# Fitting a helical minibinder to a DUF5063 protein

The binder covers a mostly helical surface of a DUF5063 domain-containing protein from Flavobacteriaceae. Tryptophan and phenylalanine rings lie at its centre, with an acidic loop to one side and histidines and charged residues around the rim.

Target sequence: MSKLRKLIDEITEFGINPKVELTDKTDVLKNLLVGIYSEFLNVEFEFDETDYDEEPDFNYNEIKENVKSNFPNFDWYSMVLDSNKMEPNIEIGIGDELDDLADIIKDLLAVKWRMDNTSKNDALWHFEFSMRTHSEQHLVDLLKRLKDRNE

Starting binder, with 67 residues and three helices: SRYDLGENPEFRREAERIARAAQRELARARRAADGRSDEDRALDARLDREMLRMLIDELLEAGRRAQ

Computed backbone of the complex, before any changes:
């Protein structure tokens, strides 16, 4: 079992199992997010030319409900939207820890589905695509937020 | 928060479809080229991640201009 597959299996449990039995779930989550980001930064693949006509359809709301069950204290937080801007042009936005993790898990479940149903190269291609277009920003925002928590 | 166009699921699906089609077409063109060695093909395969990254950047930029 690859290192990435193990990390995906562990983090996606928070979105498919409403009651994960672990101590220090937030510390476990931080470690998993760091591991996944490291795998993303180092991912390699050959493009799989096969045209797979199936794709998974995971339900965001079901994932988010399970995330909330495992992390009931996750909530909204403030963040700087564009670190390239300085006063007077600073833009402040609102993040959501539940949304961040649910988005990450949904994308990783699609990667896992491809590991099982298409090919390793196709799964890694999708991992790069989904991280770069969508879940990377959620991941780094969530990590920064988890670092800032006063708990 | 305002994320890139990647936050829009419809944009992501379409961008993914386009990126796969473009990479598939490039792979076909590589195979059709006369005189390409195994070393040339292995180099092309090692660059597939970089090509995907470039395609994504182009698709995101094009989407931003269309808004």
């Amino acid at each position: 079992m690859s290192k990435l597959r193990k990390l995906i299996d562990e983090i996606t449990e928070f979105g498919i199992n409403p009651k994960v039995e672990l101590t220090d779930k937030t510390d476990v989550l931080k470690n998993l997010l760091v591991g996944i980001y490291s795998e993303f930064l180092n991912v390699e693949f050959e493009f799989d030319e096969t045209d797979y006509d199936e794709e998974p359809d995971f339900n965001y709301n079901e994932i988010k409900e399970n995330v909330k069950s495992n992390f009931p204290n996750f909530d909204w937080y403030s963040m700087v939207l564009d670190s390239n801007k300085m006063e007077p042009n600073i833009e402040i936005g609102i993040g959501d820890e539940l949304d961040d993790l649910a988005d990450i898990i949904k994308d990783l479940l699609a990667v896992k589905w491809r590991m099982d149903n298409t090919s390793k190269n196709d799964a890694l291609w999708h991992f790069e695509f989904s991280m770069r277009t969508h879940s990377e920003q959620h991941l780094v925002d969530l990590l920064k937020r988890l670092k800032d928590r006063n708990e | 928060s305002r994320y890139d166009l990647g936050e829009n699921p419809e944009f992501r699906r379409e961008a993914e479809r386009i990126a796969r089609a473009a990479q598939r077409e490039l792979a076909r063109a590589r195979r059709a080229a006369d005189g390409r060695s195994d070393e040339d093909r292995a180099l092309d395969a090692r660059l597939d991640r970089e090509m995907l990254r470039m395609l994504i950047d182009e698709l995101l930029e094009a989407g931003r201009r269309a808004q």

All structures and outcomes here are computed, and none has been checked by experiment. Each mutant is compared with its parent, the best design so far. Residues belong to the binder unless marked as the target's.

## Helices 2 and 3 at the aromatic centre

Problem: How does S1A/Y3L/R24F/R53K compare with the starting design?

Solution: Predicted binding is about the same, so the parent stays. F24 still rests against target F47 but lacks arginine's hydrogen bond to the backbone of target E49. K53 loses the salt bridge to target E128, while A1 gains a backbone hydrogen bond with target I94. Neither Y3 nor L3 makes lasting contact. The lost bonds may be dispensable or offset by gains.

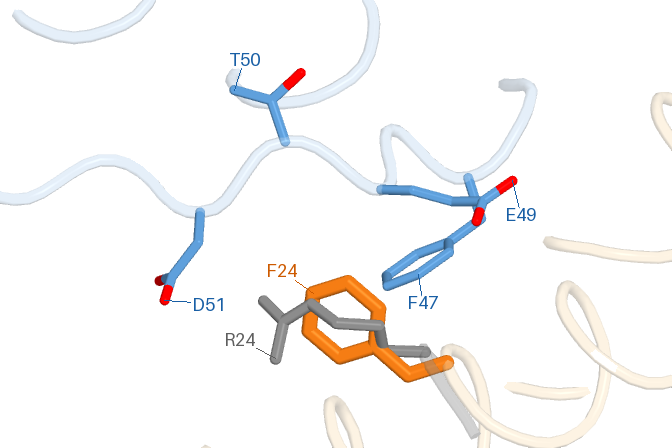
R24F is shown near target F47, E49, T50 and D51, with the old side chain gray, the new one orange and target residues blue. Each close-up shows one of several predicted models, with close polar atoms joined by dashes; the text follows the consensus of the predictions, so the two can differ.

Problem: What follows from S1I/A19D/R28D/R49S?

Solution: The mutant is a far poorer predicted binder, and its pose shifts. S49 loses arginine's hydrogen bonds to the backbone of target F40 and L41, its packing against target V43 and F45, and its salt bridge to target E128. D19 pairs with target R132 but lies near target E128, while D28 approaches target E49. I1 only grazes the surface. Lost anchoring and repulsion between acids could both contribute.

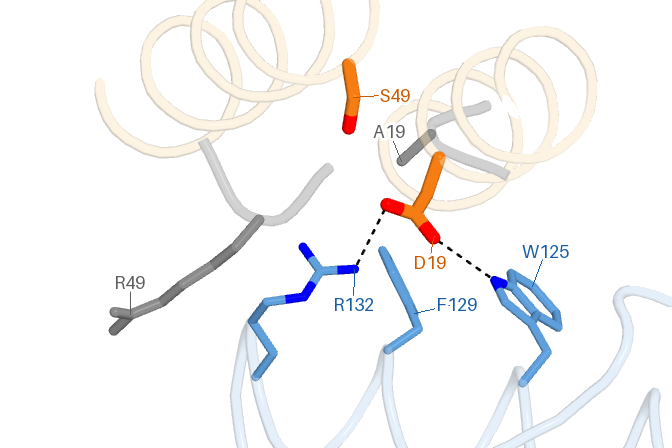
R49S and A19D appear with target W125, F129 and R132, with the old binder laid onto the new pose.

Problem: What does A15F do on helix 2?

Solution: It makes a poorer predicted binder. Alanine and phenylalanine both lean on target F129, so the ring finds no new partner. The contacts do not clearly explain the decline.

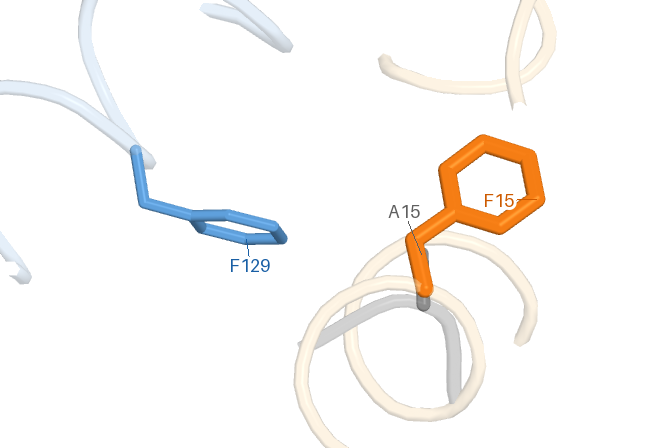
A15F is shown beside target F129.

Problem: How does R49W fare on helix 3?

Solution: A much poorer predicted binder results. Tryptophan lies against target W125, E128 and F129 and hydrogen-bonds to that glutamate, but gives up arginine's salt bridge and its contacts with target F40, L41, V43 and F45. Aromatic packing apparently cannot replace a long, charged side chain that reaches the target's backbone.

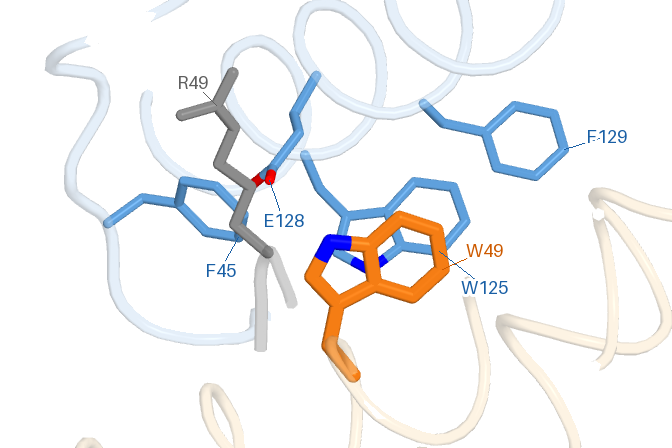
R49W appears with target F45, W125, E128 and F129, with the old binder superimposed on the new pose.

Problem: What is the effect of R20K?

Solution: Predicted binding hardly changes, and R20 stays. Lysine preserves the salt bridge to target D122 and the packing against target W125, and it hydrogen-bonds to target H126 as E16 ceases to. Either long, positive side chain seems to suit this site.

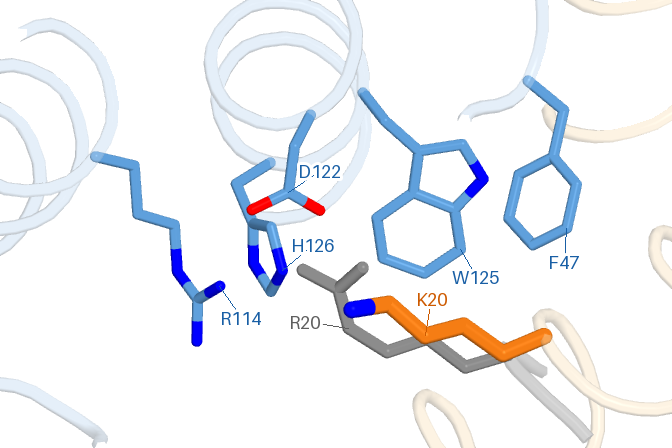
R20K is shown among target F47, R114, D122, W125 and H126.

Problem: How does L52M compare with the parent?

Solution: It is a poorer predicted binder. Methionine retains contact with target W125, E128 and F129 but loses target F45. Branched leucine may fill the space between these rings better than a flexible, unbranched chain does.

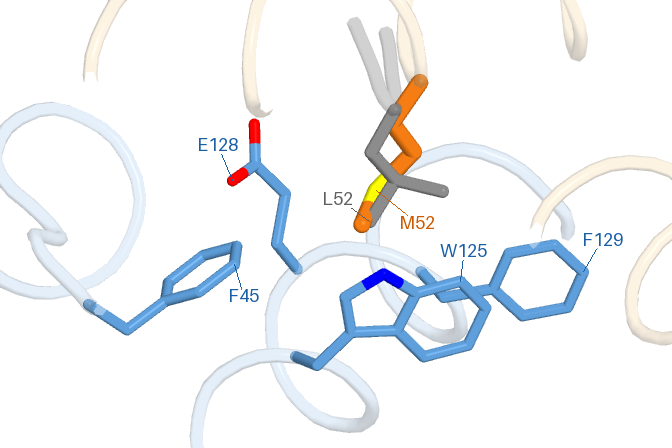
L52M is shown with target F45, W125, E128 and F129.

Problem: What happens with A15V/E16Q/R20H/D57E?

Solution: This is a far poorer predicted binder, with a shifted pose. H20 meets target F47 and W125 but loses the salt bridge to target D122, and E57 fails to keep the one to target R132. Q16 preserves the hydrogen bond to target H126, while V15 only brushes target F129. The lost charge pairs are plausible causes, though neither is tested alone.

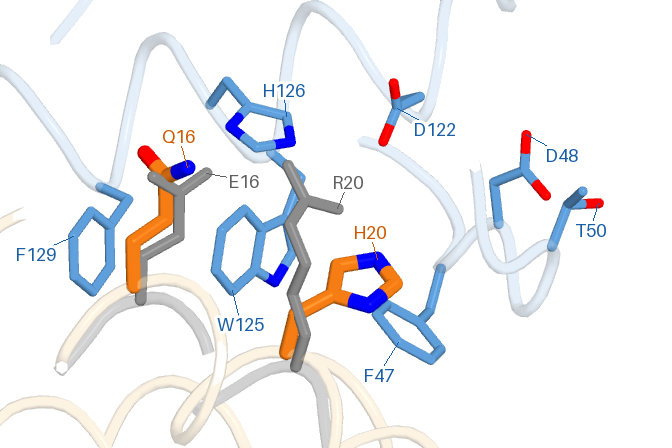
R20H and E16Q appear with target F47, D48, T50, D122, W125, H126 and F129.

## Helix 1 and the polar rim

Problem: What does Y3R do on helix 1?

Solution: It gives a better predicted binder and becomes the parent. Tyrosine has no stable partner, whereas arginine forms a salt bridge with target D141, hydrogen-bonds to the backbone of target L81 and lies along target L81 and Q137. Its reach and positive tip probably extend the interface in a way that tyrosine and leucine cannot.

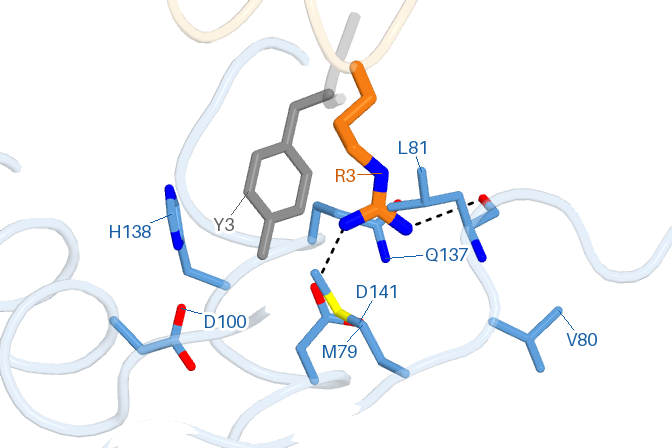
Y3R is shown with target M79, V80, L81, D100, Q137, H138 and D141.

Problem: With R3 in place, how does E16A/Q23S/R24I/D57Q fare?

Solution: The result is a much poorer predicted binder. A16, S23 and I24 retain some aromatic packing but lose hydrogen bonds to target H126, W125 and the E49 backbone, respectively. Q57 drops the salt bridge to target R132, and R20 loses its own to target D122. The polar losses may add up.

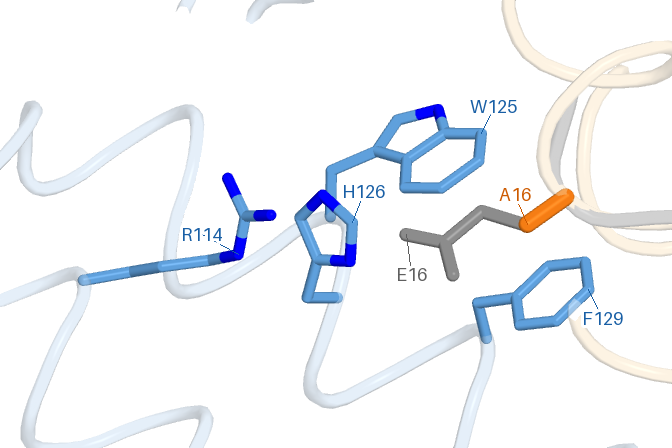
E16A is shown near target R114, W125, H126 and F129.

Problem: What comes of R3I/R12Q/L52M/D57N?

Solution: It is a far poorer predicted binder. I3 forfeits arginine's contacts around target D141, Q12 only skims target H134, and neutral N57 no longer pairs with target R132. M52 again loses target F45. L52M is unfavorable alone and removing R3 likely adds to the cost, but their shares are unknown.

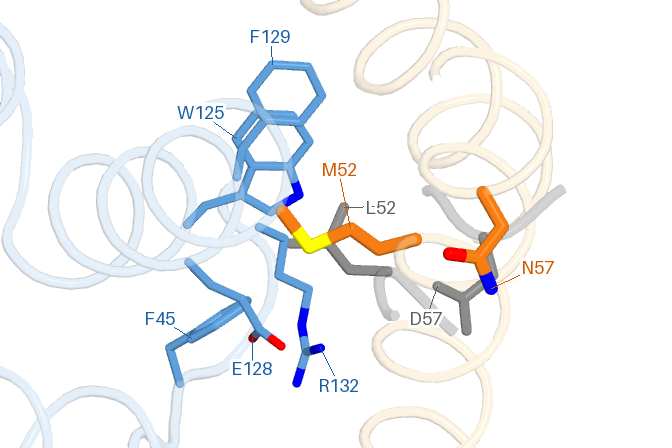
L52M and D57N appear with target F45, W125, E128, F129 and R132.

## The aromatic centre and its borders

Problem: How does A15K/Q23I/R24H/R53Q compare?

Solution: The mutant is a much poorer predicted binder. In the parent, these positions touch target F47, E49, W125, E128, F129 and R132. The mutant cannot be placed reliably on the target, so no new contacts are available to explain the result.

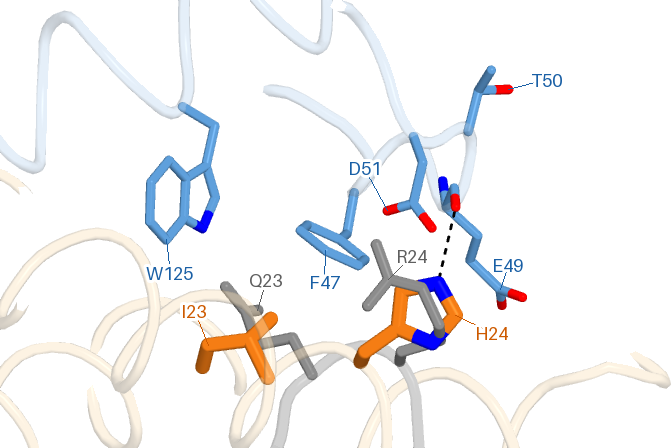
R24H and Q23I are drawn with target F47, E49, T50, D51 and W125.

Problem: What is the effect of G6S/Q23F/L26V/L60F?

Solution: A better predicted binder emerges, and the whole set is carried forward. F23 trades glutamine's hydrogen bond to target W125 for packing against that ring, while staying against target F47. S6 adds a hydrogen bond to the backbone of target T133, and F60 rests on that threonine, where leucine has no steady contact. Position 26 remains off the interface. Broader nonpolar contact may help, but no substitution can be credited alone.

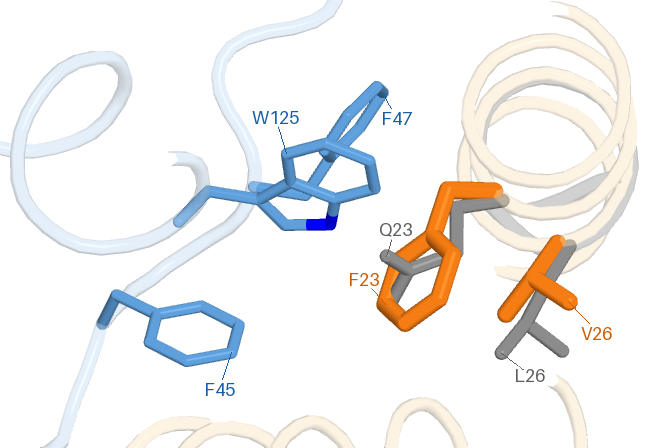
Q23F and L26V appear with target F45, F47 and W125.

Problem: What does A15M do in this parent?

Solution: It is an equivalent predicted binder and is not kept. Methionine settles against target F129 and T133, where alanine only grazes the phenylalanine. Meanwhile, S6 loses its hydrogen bond and A19 its contact with target F129, perhaps cancelling the gain.

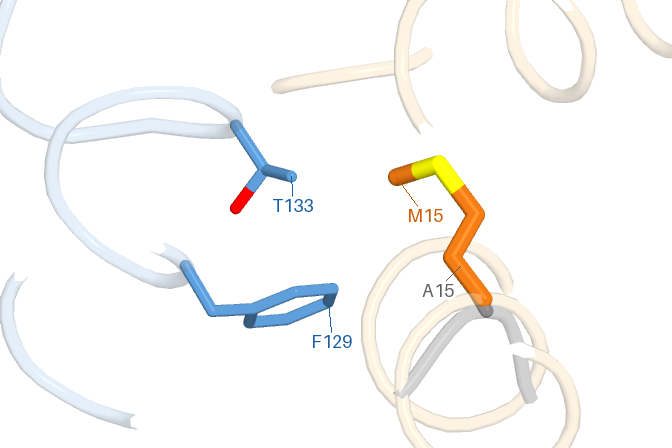
A15M is shown beside target F129 and T133.

Problem: How does M54R fare?

Solution: Predicted binding stays about level, and M54 remains. Neither side chain holds a contact with the target, which probably explains why the added charge matters little.

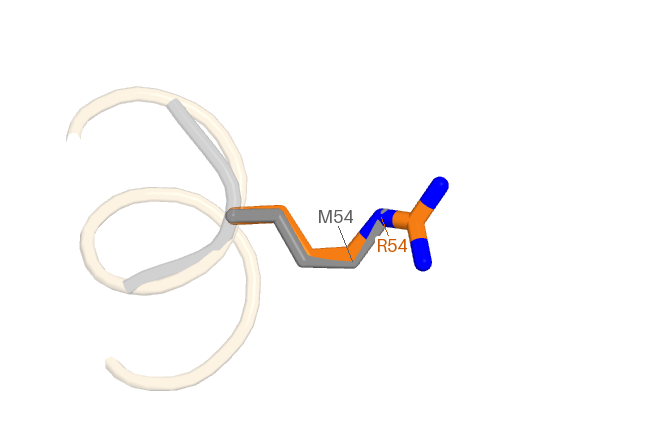
M54R is shown with no target residue near enough to draw.

Problem: What follows from the charge reversal E7R?

Solution: Mutant and parent are comparable predicted binders, so E7 stays. Glutamate hydrogen-bonds to target H138 but sits near the like charge of target D103. Arginine exchanges both for a salt bridge to target D99, apparently an even trade.

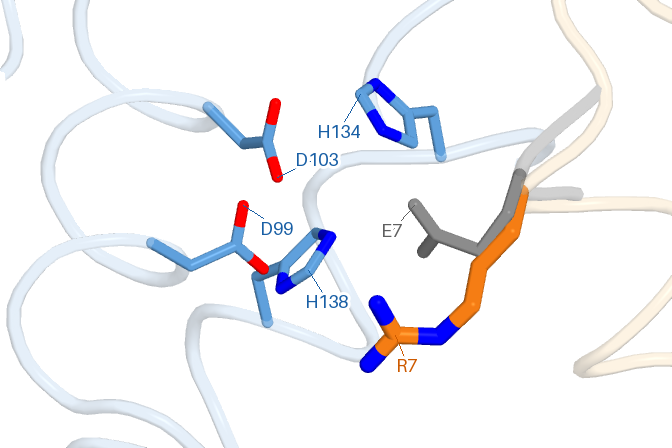
E7R is shown with target D99, D103, H134 and H138.

Problem: What happens with R12W/A45V/L52F/R53D?

Solution: It yields a far poorer predicted binder. W12 loses arginine's packing against target T133 and H134, and S6 and R24 also lose contacts. Yet V45 meets target E44, F52 adds target F45 and R132, and D53 replaces a like-charge approach to target R132 with a salt bridge. The larger rings may disturb the surrounding fit, though the cause is not isolated.

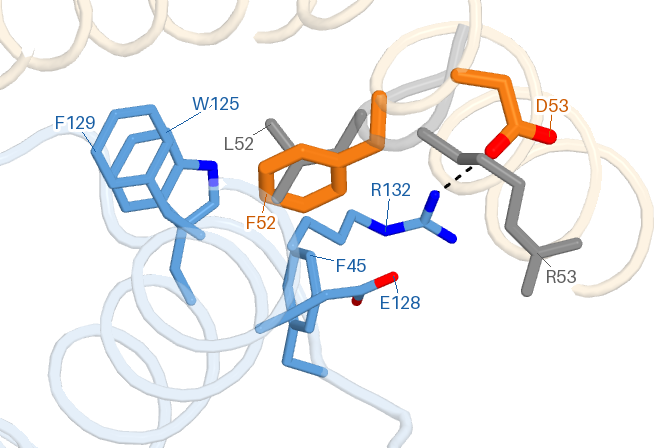
L52F and R53D appear with target F45, W125, E128, F129 and R132.

## The whole interface

The best design carries Y3R/G6S/Q23F/L26V/L60F. It is a better predicted binder than the start, with a confidently modelled interface.

Final sequence: SRRDLSENPEFRREAERIARAAFREVARARRAADGRSDEDRALDARLDREMLRMLIDELFEAGRRAQ

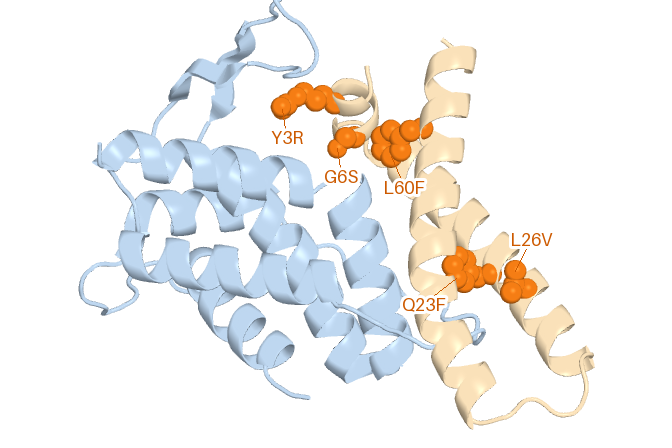
The final complex shows the target in pale blue and the binder in pale orange, with side chains that differ from the start as orange spheres.

The predictions favor a nonpolar centre held by long, charged side chains. Single substitutions give the clearest support to arginine at 3, reaching target D141 and L81; arginine at 49, reaching the backbone of target L41; and leucine at 52, against target W125 and F129. Position 20 accepts arginine or lysine opposite target D122.

Grouped substitutions suggest phenylalanine at 23 against target F47 and W125, along with S6 and F60 at target T133. More tentatively, they favor keeping R12, E16 and a small, uncharged A19. Positions 7 and 54 tolerate arginine without benefit.

The predictions disfavor phenylalanine at 15, tryptophan at 49 and methionine at 52. They also caution against adding acids near target E49 and E128, or stripping away much of the rim's hydrogen bonding and charge pairing at once.